# Shaping a minibinder for a leucine-rich repeat protein

The target is a BspA family leucine-rich repeat surface protein from Blautia wexlerae, possibly just one domain of it. The site lies toward its N-terminus and consists mostly of loops, with a short stretch of strand.

Target sequence: MYILTSEELTELICPFDTSKVTDMYGMFSMLPKLTSLDLSTFNTSKVKDMGDMFEDSYNLTRLKLGAKFVFVGSNYHLPRGTWYASDGTAYTSNGYSCTIPNNKADTYIRK

The binder is a 78-residue helical minibinder that initially has no reliable pose on the target.

Starting sequence: EDFKDIREFLLILLEFYEELQEAKSKEEVEKLKKAYKEEIEEFIKENKGKNKKVAKWESFFELIAEQFEEKIEEFENQ

Folding the sequences together gives this model.
């Protein structure tokens, strides 16, 4: 599915079954070359810690989420800016938390 | 360096997950599970005192290992 060396991690498709995962602390932290992240298979319904999940991944501009993705807490650090859903609806991140809706399968692009 | 450790963690997960999807027998999955557990245990041991994020990923590593069990059950039910 995805071929990459660690220095070339620019686009990542994560196909994992996360339905039993309780801790996603820092999971995609410090990936400065990462621009696109596909988490459409992620189920975060049991996640208790999402802190720093996207911290310092400041070039991330494309995020694909699935119908079972829920943002947890207020310190996951989605990059600051305006994130547009596929229908053009604008949501915001303040760099700590965001207004992207939970449980909605879509792709969000940051401008 | 936290930056390298996070990238190495992701590469380990992706490599084993891809091999799990390509496995064609119960025996192949059992070999993958054993290799996965050994490599992850070694990685955690080498990094636990140096990178706090690695210590928090132990439960995630275990849940990926459970997906090997699910695959084994699929072969057993054929």
């Amino acid at each position: 599915m995805y071929i990459l060396t660690s220095e070339e991690l620019t686009e990542l498709i994560c196909p994992f079954d996360t339905s039993k995962v309780t801790d996603m602390y820092g999971m995609f932290s410090m990936l400065p070359k990462l621009t696109s992240l596909d988490l459409s298979t992620f189920n975060t319904s049991k996640v208790k810690d999402m802190g720093d999940m996207f911290e310092d991944s400041y070039n991330l501009t494309r995020l694909k989420l699935g119908a079972k993705f829920v943002f947890v807490g207020s310190n996951y650090h989605l990059p600051r800016g305006t994130w547009y859903a596929s229908d053009g609806t604008a949501y915001t991140s303040n760099g700590y938390s965001c207004t992207i809706p939970n449980n909605k399968a879509d792709t969000y692009i940051r401008k | 360096e936290d930056f390298k450790d996070i990238r190495e963690f992701l590469l380990i997960l992706l490599e084993f997950y891809e091999e799990l999807q390509e496995a064609k027998s119960k025996e192949e999955v059992e070999k993958l599970k054993k290799a996965y557990k050994e490599e992850i245990e070694e990685f955690i041991k080498e990094n636990k005192g140096k990178n706090k994020k690695v210590a928090k990923w132990e439960s995630f590593f275990e849940l990926i290992a459970e997906q090997f069990e699910e695959k084994i059950e699929e072969f057993e039910n054929q």

Every structure and binding outcome here is computed, and none is measured. Each mutant carries replacements in the binder and is compared with the working design, the best one so far.

## The binder's first and third helices

Problem: Do F3Y in helix 1 and K53F and S59A in helix 3 give better predicted affinity than the starting design has?

Solution: No, predicted affinity is poorer. Position 3 gains a hydroxyl, 53 loses a charge and 59 loses a hydroxyl, but neither design docks convincingly, so contacts offer no explanation.

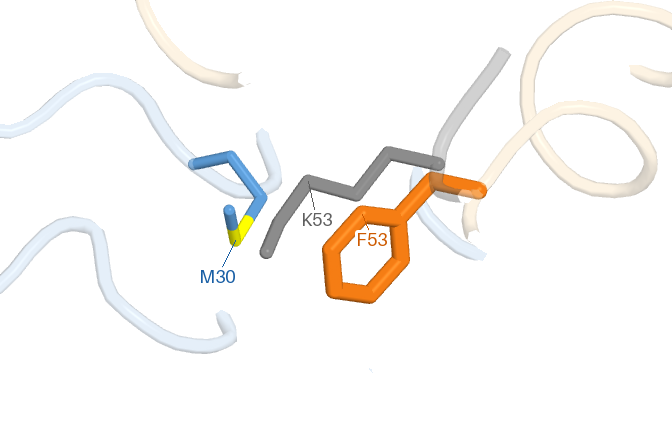
K53F near target Met30, with the old binder laid onto the new pose, the old side chain gray, the new one orange and target residues blue. Dashes in these pictures mark polar contacts in a single prediction; a bond that most other predictions lack is treated as absent in the text.

Problem: Do L11P and L13V, both in helix 1, compromise recognition of the target?

Solution: Yes, predicted recognition is compromised. Proline disrupts helices and valine suits them less than leucine does, which may matter, though the pose remains unresolved.

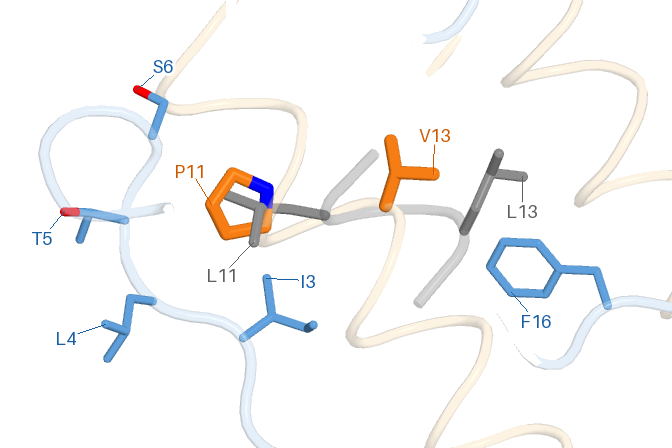
L11P and L13V with target Ile3, Leu4, Thr5, Ser6 and Phe16.

Problem: Explain what D2E in the opening loop, F3R in helix 1 and F60L in helix 3 do to binding.

Solution: They impair predicted binding. An acidic side chain lengthens and two aromatic rings disappear, but there is no dependable interface to interpret.

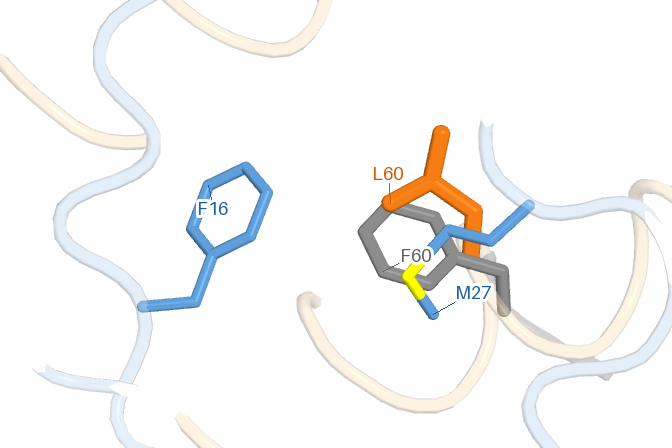
F60L with target Phe16 and Met27, the old binder laid onto the new pose.

Problem: I'm planning to introduce E18L in helix 1 and E70Y in helix 3. What happens to binding?

Solution: Predicted binding decreases. Two charged residues become more hydrophobic, yet the binder's placement stays uncertain and the cause unknown.

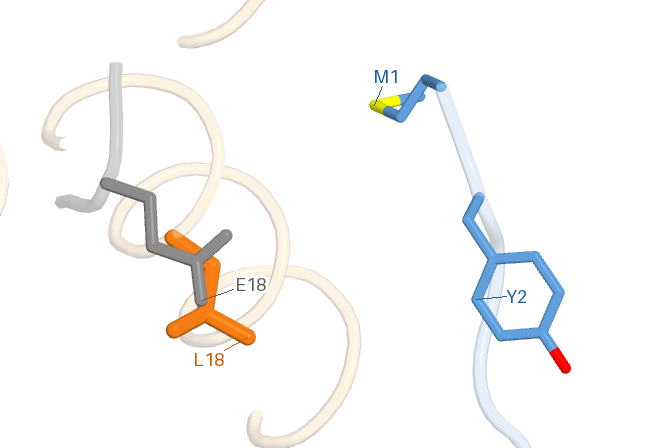
E18L with target Met1 and Tyr2.

Problem: Do L14Y in helix 1 and K56L in helix 3 give better affinity than the working design has?

Solution: No, computed affinity is poorer. Adding a ring and removing a positive charge yields no trustworthy pose from which to read a reason.

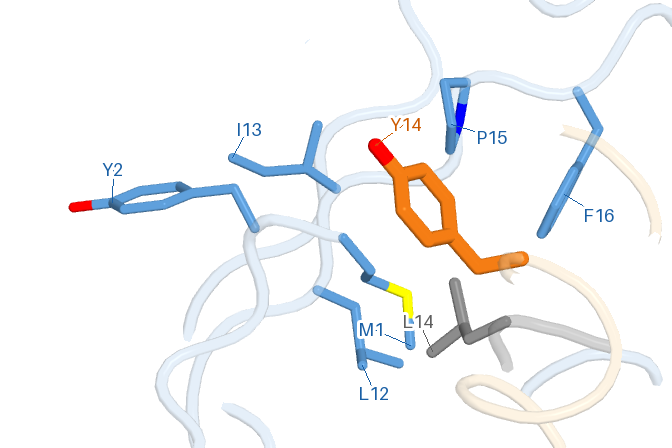
L14Y with target Leu12, Ile13, Pro15 and Phe16.

Problem: Do I6D and E18S in helix 1 compromise recognition?

Solution: Yes, modelled recognition suffers. Position 6 trades a hydrophobic side chain for a charge and position 18 loses one, again without convincing docking. The starting sequence remains the working design.

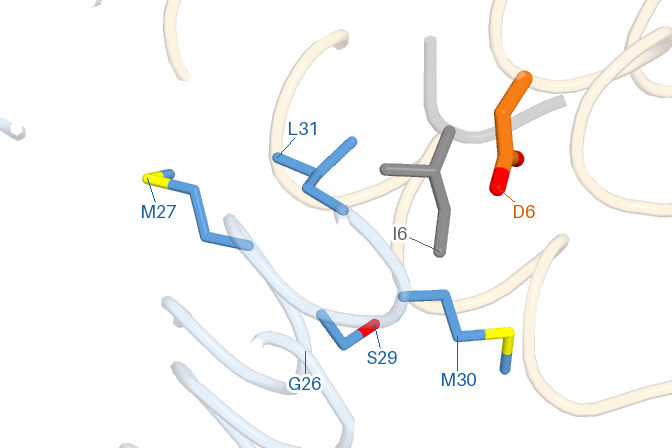
I6D with target Met27, Ser29, Met30 and Leu31.

Problem: Explain what I6S in helix 1 and L63V and E70L in helix 3 do to binding.

Solution: They enhance predicted binding, and all three carry forward. A defined pose appears. Binder Ser6 hydrogen-bonds to the backbone of target Met27 and Ser29, and its own backbone also bonds to Ser29. Binder Val63 rests against target Val21, while binder Leu70 finds no lasting partner. A small, neutral hydroxyl plausibly suits this loop's backbone, although no replacement is tested alone.

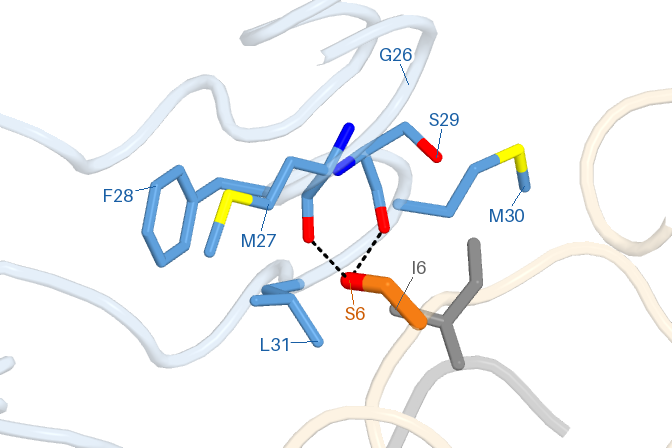
I6S with the target loop from Gly26 to Leu31.

## The target's loops around Val21 and Met30

Problem: I'm planning to introduce R7H and L10V in helix 1 and W57Y in helix 3. What happens to binding?

Solution: Predicted binding falls sharply, and the pose becomes unreliable. In the working design, binder Arg7 lies against target Leu9, Leu10 against target Met27 and Phe28, and Trp57 hydrogen-bonds to the backbone of target Tyr25. Shrinking three contacting side chains together may remove too much support.

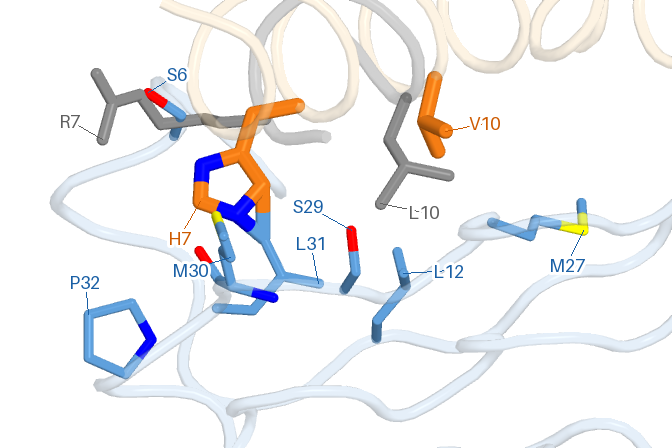
R7H and L10V with target Leu12, Met27, Met30 and Leu31.

Problem: Do K53R, S59A and V63A in helix 3 give better affinity than the working design has?

Solution: No, predicted affinity is far poorer, with no dependable pose. Beforehand, binder Lys53 touches target Tyr25 and hydrogen-bonds to Ser29, binder Ser59 grazes target Val21 to Asp23, and binder Val63 meets target Val21. Alanine may be too small to preserve that last contact, but any of the three could be responsible.

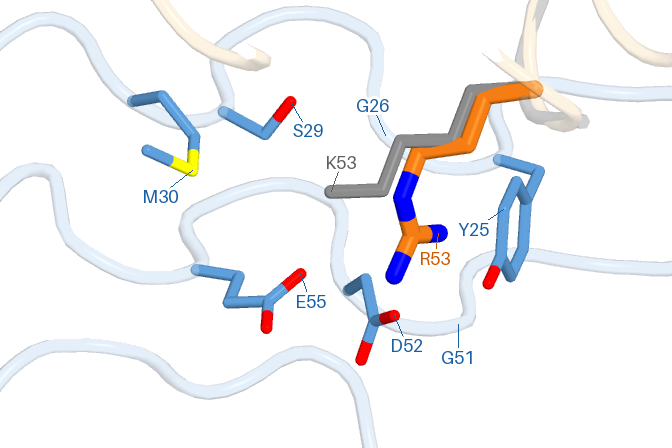
K53R with target Tyr25, Ser29, Met30 and Asp52, the mutant laid onto the earlier design's pose.

Problem: Do D5Y and E22K in helix 1 and E30K in helix 2 compromise recognition?

Solution: Yes, predicted recognition is compromised. Binder Asp5 only brushes target Ser29 to Leu31, and tyrosine there makes no persistent contact. Both charge reversals lie off the interface. Target Met30 exchanges binder Lys4 for Asp2 and Phe3, the latter also reaching target Pro32, and binder Ser6 loses its bond to target Met27. This reshuffling does not clearly explain the decline.

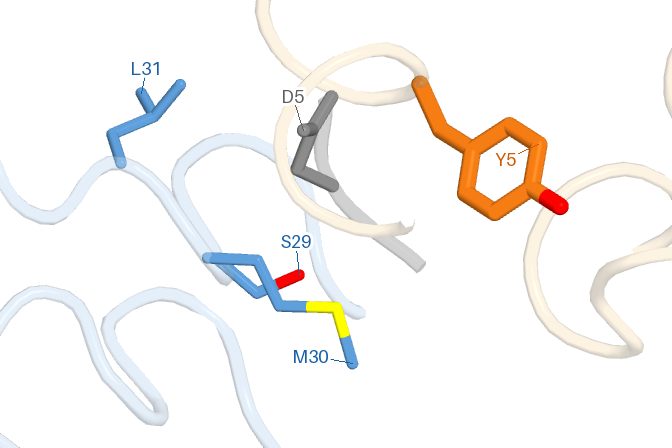
D5Y with target Ser29, Met30 and Leu31.

Problem: Explain what L13I in helix 1 and V63H in helix 3 do to binding.

Solution: They impair modelled binding. Binder position 13 keeps its contact with target Phe16. Binder His63 still meets target Val21 and adds a hydrogen bond to the backbone of Asp17, but binder Phe60 loses target Thr18. The larger, polar ring may unsettle neighboring packing by more than its bond repays.

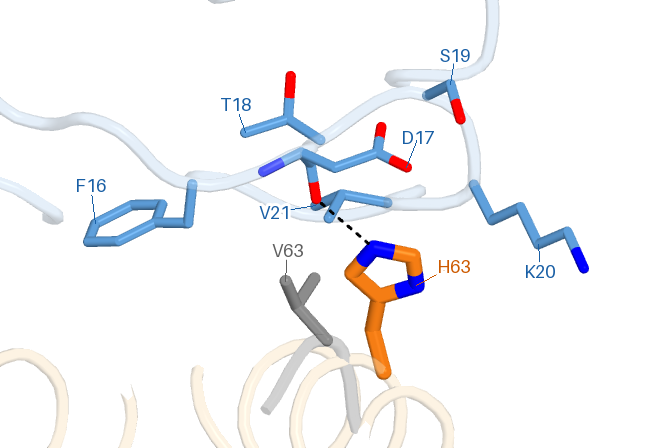
V63H with the target loop from Phe16 to Val21.

Problem: I'm planning to introduce L13M in helix 1 and K56L and F60Y in helix 3. What happens to binding?

Solution: Predicted binding drops steeply, and the docking is no longer credible. In the working design, binder Leu13 touches target Phe16, while binder Lys56 lies along target Asp23 and Tyr25 and forms a salt bridge with Asp49. Binder Phe60 nestles among target Phe16, Thr18, Val21 and Met27. Leucine cannot make the salt bridge, and tyrosine brings a hydroxyl into largely nonpolar surroundings, so either could contribute.

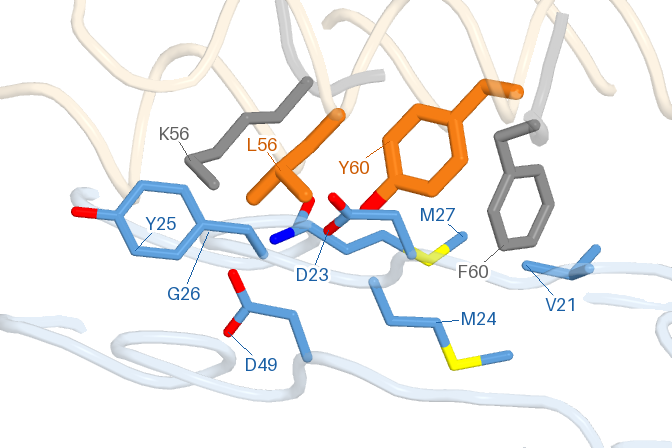
F60Y and K56L with target Val21, Tyr25, Met27 and Asp49, the mutant laid onto the earlier design's pose.

## The target's N-terminal segment and nearby loops

Problem: Do F3Y, R7E and L14M in helix 1 give better affinity than the working design has?

Solution: Yes, predicted affinity is better, and this becomes the working design. The pose shifts. Binder Glu7 keeps arginine's contact with target Leu9 and adds Leu31, which binder Leu10 now also reaches. Binder position 14 stays on target Phe16, and position 3 still lacks a stable contact.

Target Met30 loses binder Lys4 but gains packing and a backbone hydrogen bond from binder Lys53. Binder Ser6 gives up its side-chain bonds to target Met27 and Ser29, so these appear dispensable. The benefit may come from the new seating as a whole.

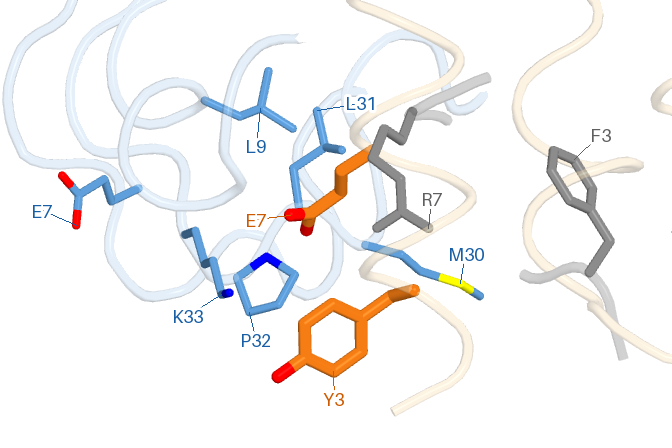
R7E and F3Y with target Leu9, Met30, Leu31, Pro32 and Lys33.

Problem: Do L10V, E15S and Y17F in helix 1 compromise recognition?

Solution: No, predicted recognition improves, and all three are kept. Where binder Leu10 touched target Leu31, valine meets Leu9, Leu12 and Leu31, and binder Met14 also gains target Leu12. Binder Phe17 retains tyrosine's packing against target Pro15 and Phe16, losing its hydrogen bond to the Pro15 backbone. Binder position 15 stays off the interface.

Closer hydrophobic packing is a plausible cause. L10V also appeared in a much weaker predicted binder, so its effect may depend on the pose or the accompanying replacements.

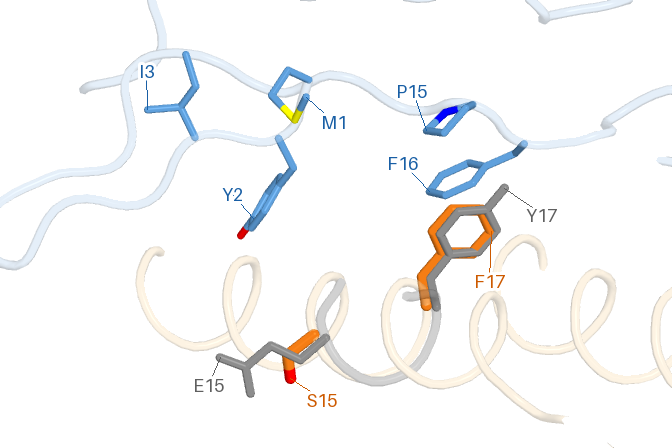
Y17F and E15S with target Met1, Tyr2, Pro15 and Phe16.

Problem: Explain what I12A in helix 1 and E66L in helix 3 do to binding.

Solution: They enhance computed binding and join the working design. Binder position 12 has no regular target contact before or after. Binder Glu66 skims target Lys20, whereas leucine lightly touches Asp17, Lys20 and Val21. Binder Glu73 loses its salt bridge to target Lys20. These contacts hardly explain the gain, though both new residues favor helices.

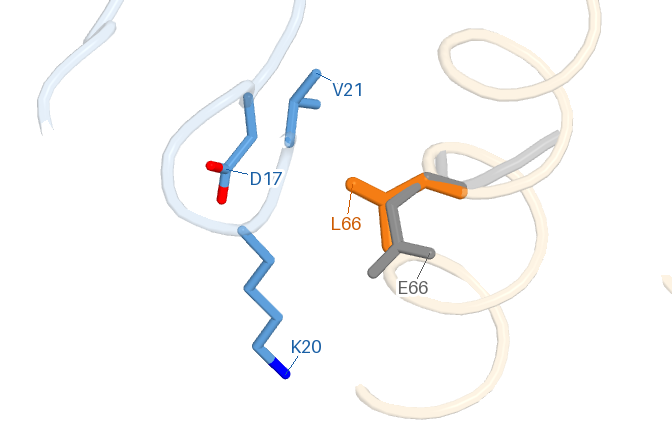
E66L with target Asp17, Lys20 and Val21.

Problem: I'm planning to introduce E7Y, L11M and E18F in helix 1. What happens to binding?

Solution: Predicted binding decreases, and the working design stands. Binder Glu7 by now touches target Leu9 and Lys33. Tyrosine keeps both, adding Ser6, Leu31 and a hydrogen bond to the Lys33 backbone. Binder Met11 packs against target Leu4 and Ser6, where leucine only skirted the N-terminal segment.

However, binder position 18 loses its faint contact with the target's first residues, and binder Tyr3 leaves target Met30, which it had come to touch. Removing a negative charge near target Lys33 may also cost something. Added contacts do not guarantee a better prediction.

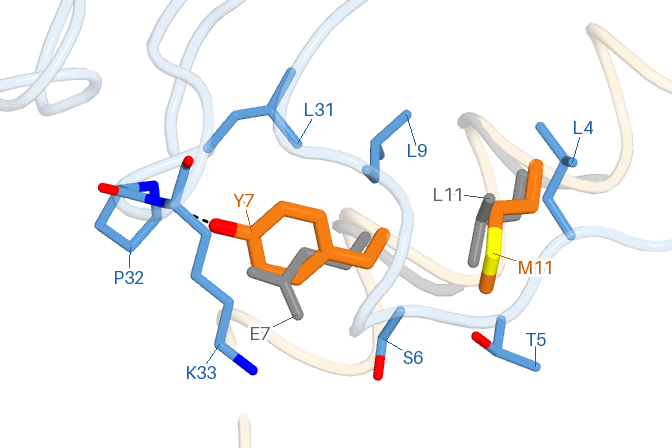
E7Y and L11M with target Leu4, Ser6, Leu9, Leu31 and Lys33.

## The interface as a whole

The best design is the mutant that added I12A and E66L. It has a confidently modelled interface and is predicted to bind far better than the start.

Final sequence: EDYKDSEEFVLALMSFFEELQEAKSKEEVEKLKKAYKEEIEEFIKENKGKNKKVAKWESFFEVIALQFELKIEEFENQ

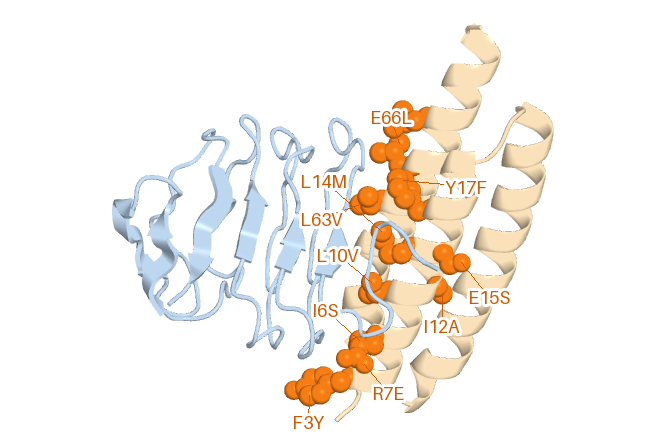
The final complex, with the target pale blue, the binder pale orange and side chains that differ from the start as orange spheres.

The predictions favor two helices covering the target's hydrophobic residues. On binder helix 1, compact Val10 meets target Leu9, Leu12 and Leu31, while nonpolar Met14 and aromatic Phe17 share target Phe16. Binder Tyr3 and small Ser6 flank target Met30, and acidic Glu7 lies by target Lys33.

On binder helix 3, the predictions favor hydrophobic Phe60, Val63 and Ile64 around target Phe16, with the first two also covering Met27. Polar binder residues border this patch. Lys53 leans on target Met30, Lys56 forms salt bridges with target Asp52 and Glu55, and Ser59 and Gln67 hydrogen-bond to the backbone of target Tyr25 and Asp17, respectively.

Although replacements were only tested in groups, the predictions argue against proline within helix 1, removing the charge at binder position 56 or the hydroxyl at 59, replacing Phe60, and putting alanine or histidine at 63. They favor well-fitted nonpolar side chains at the center, with charges and hydrogen bonds at the rim.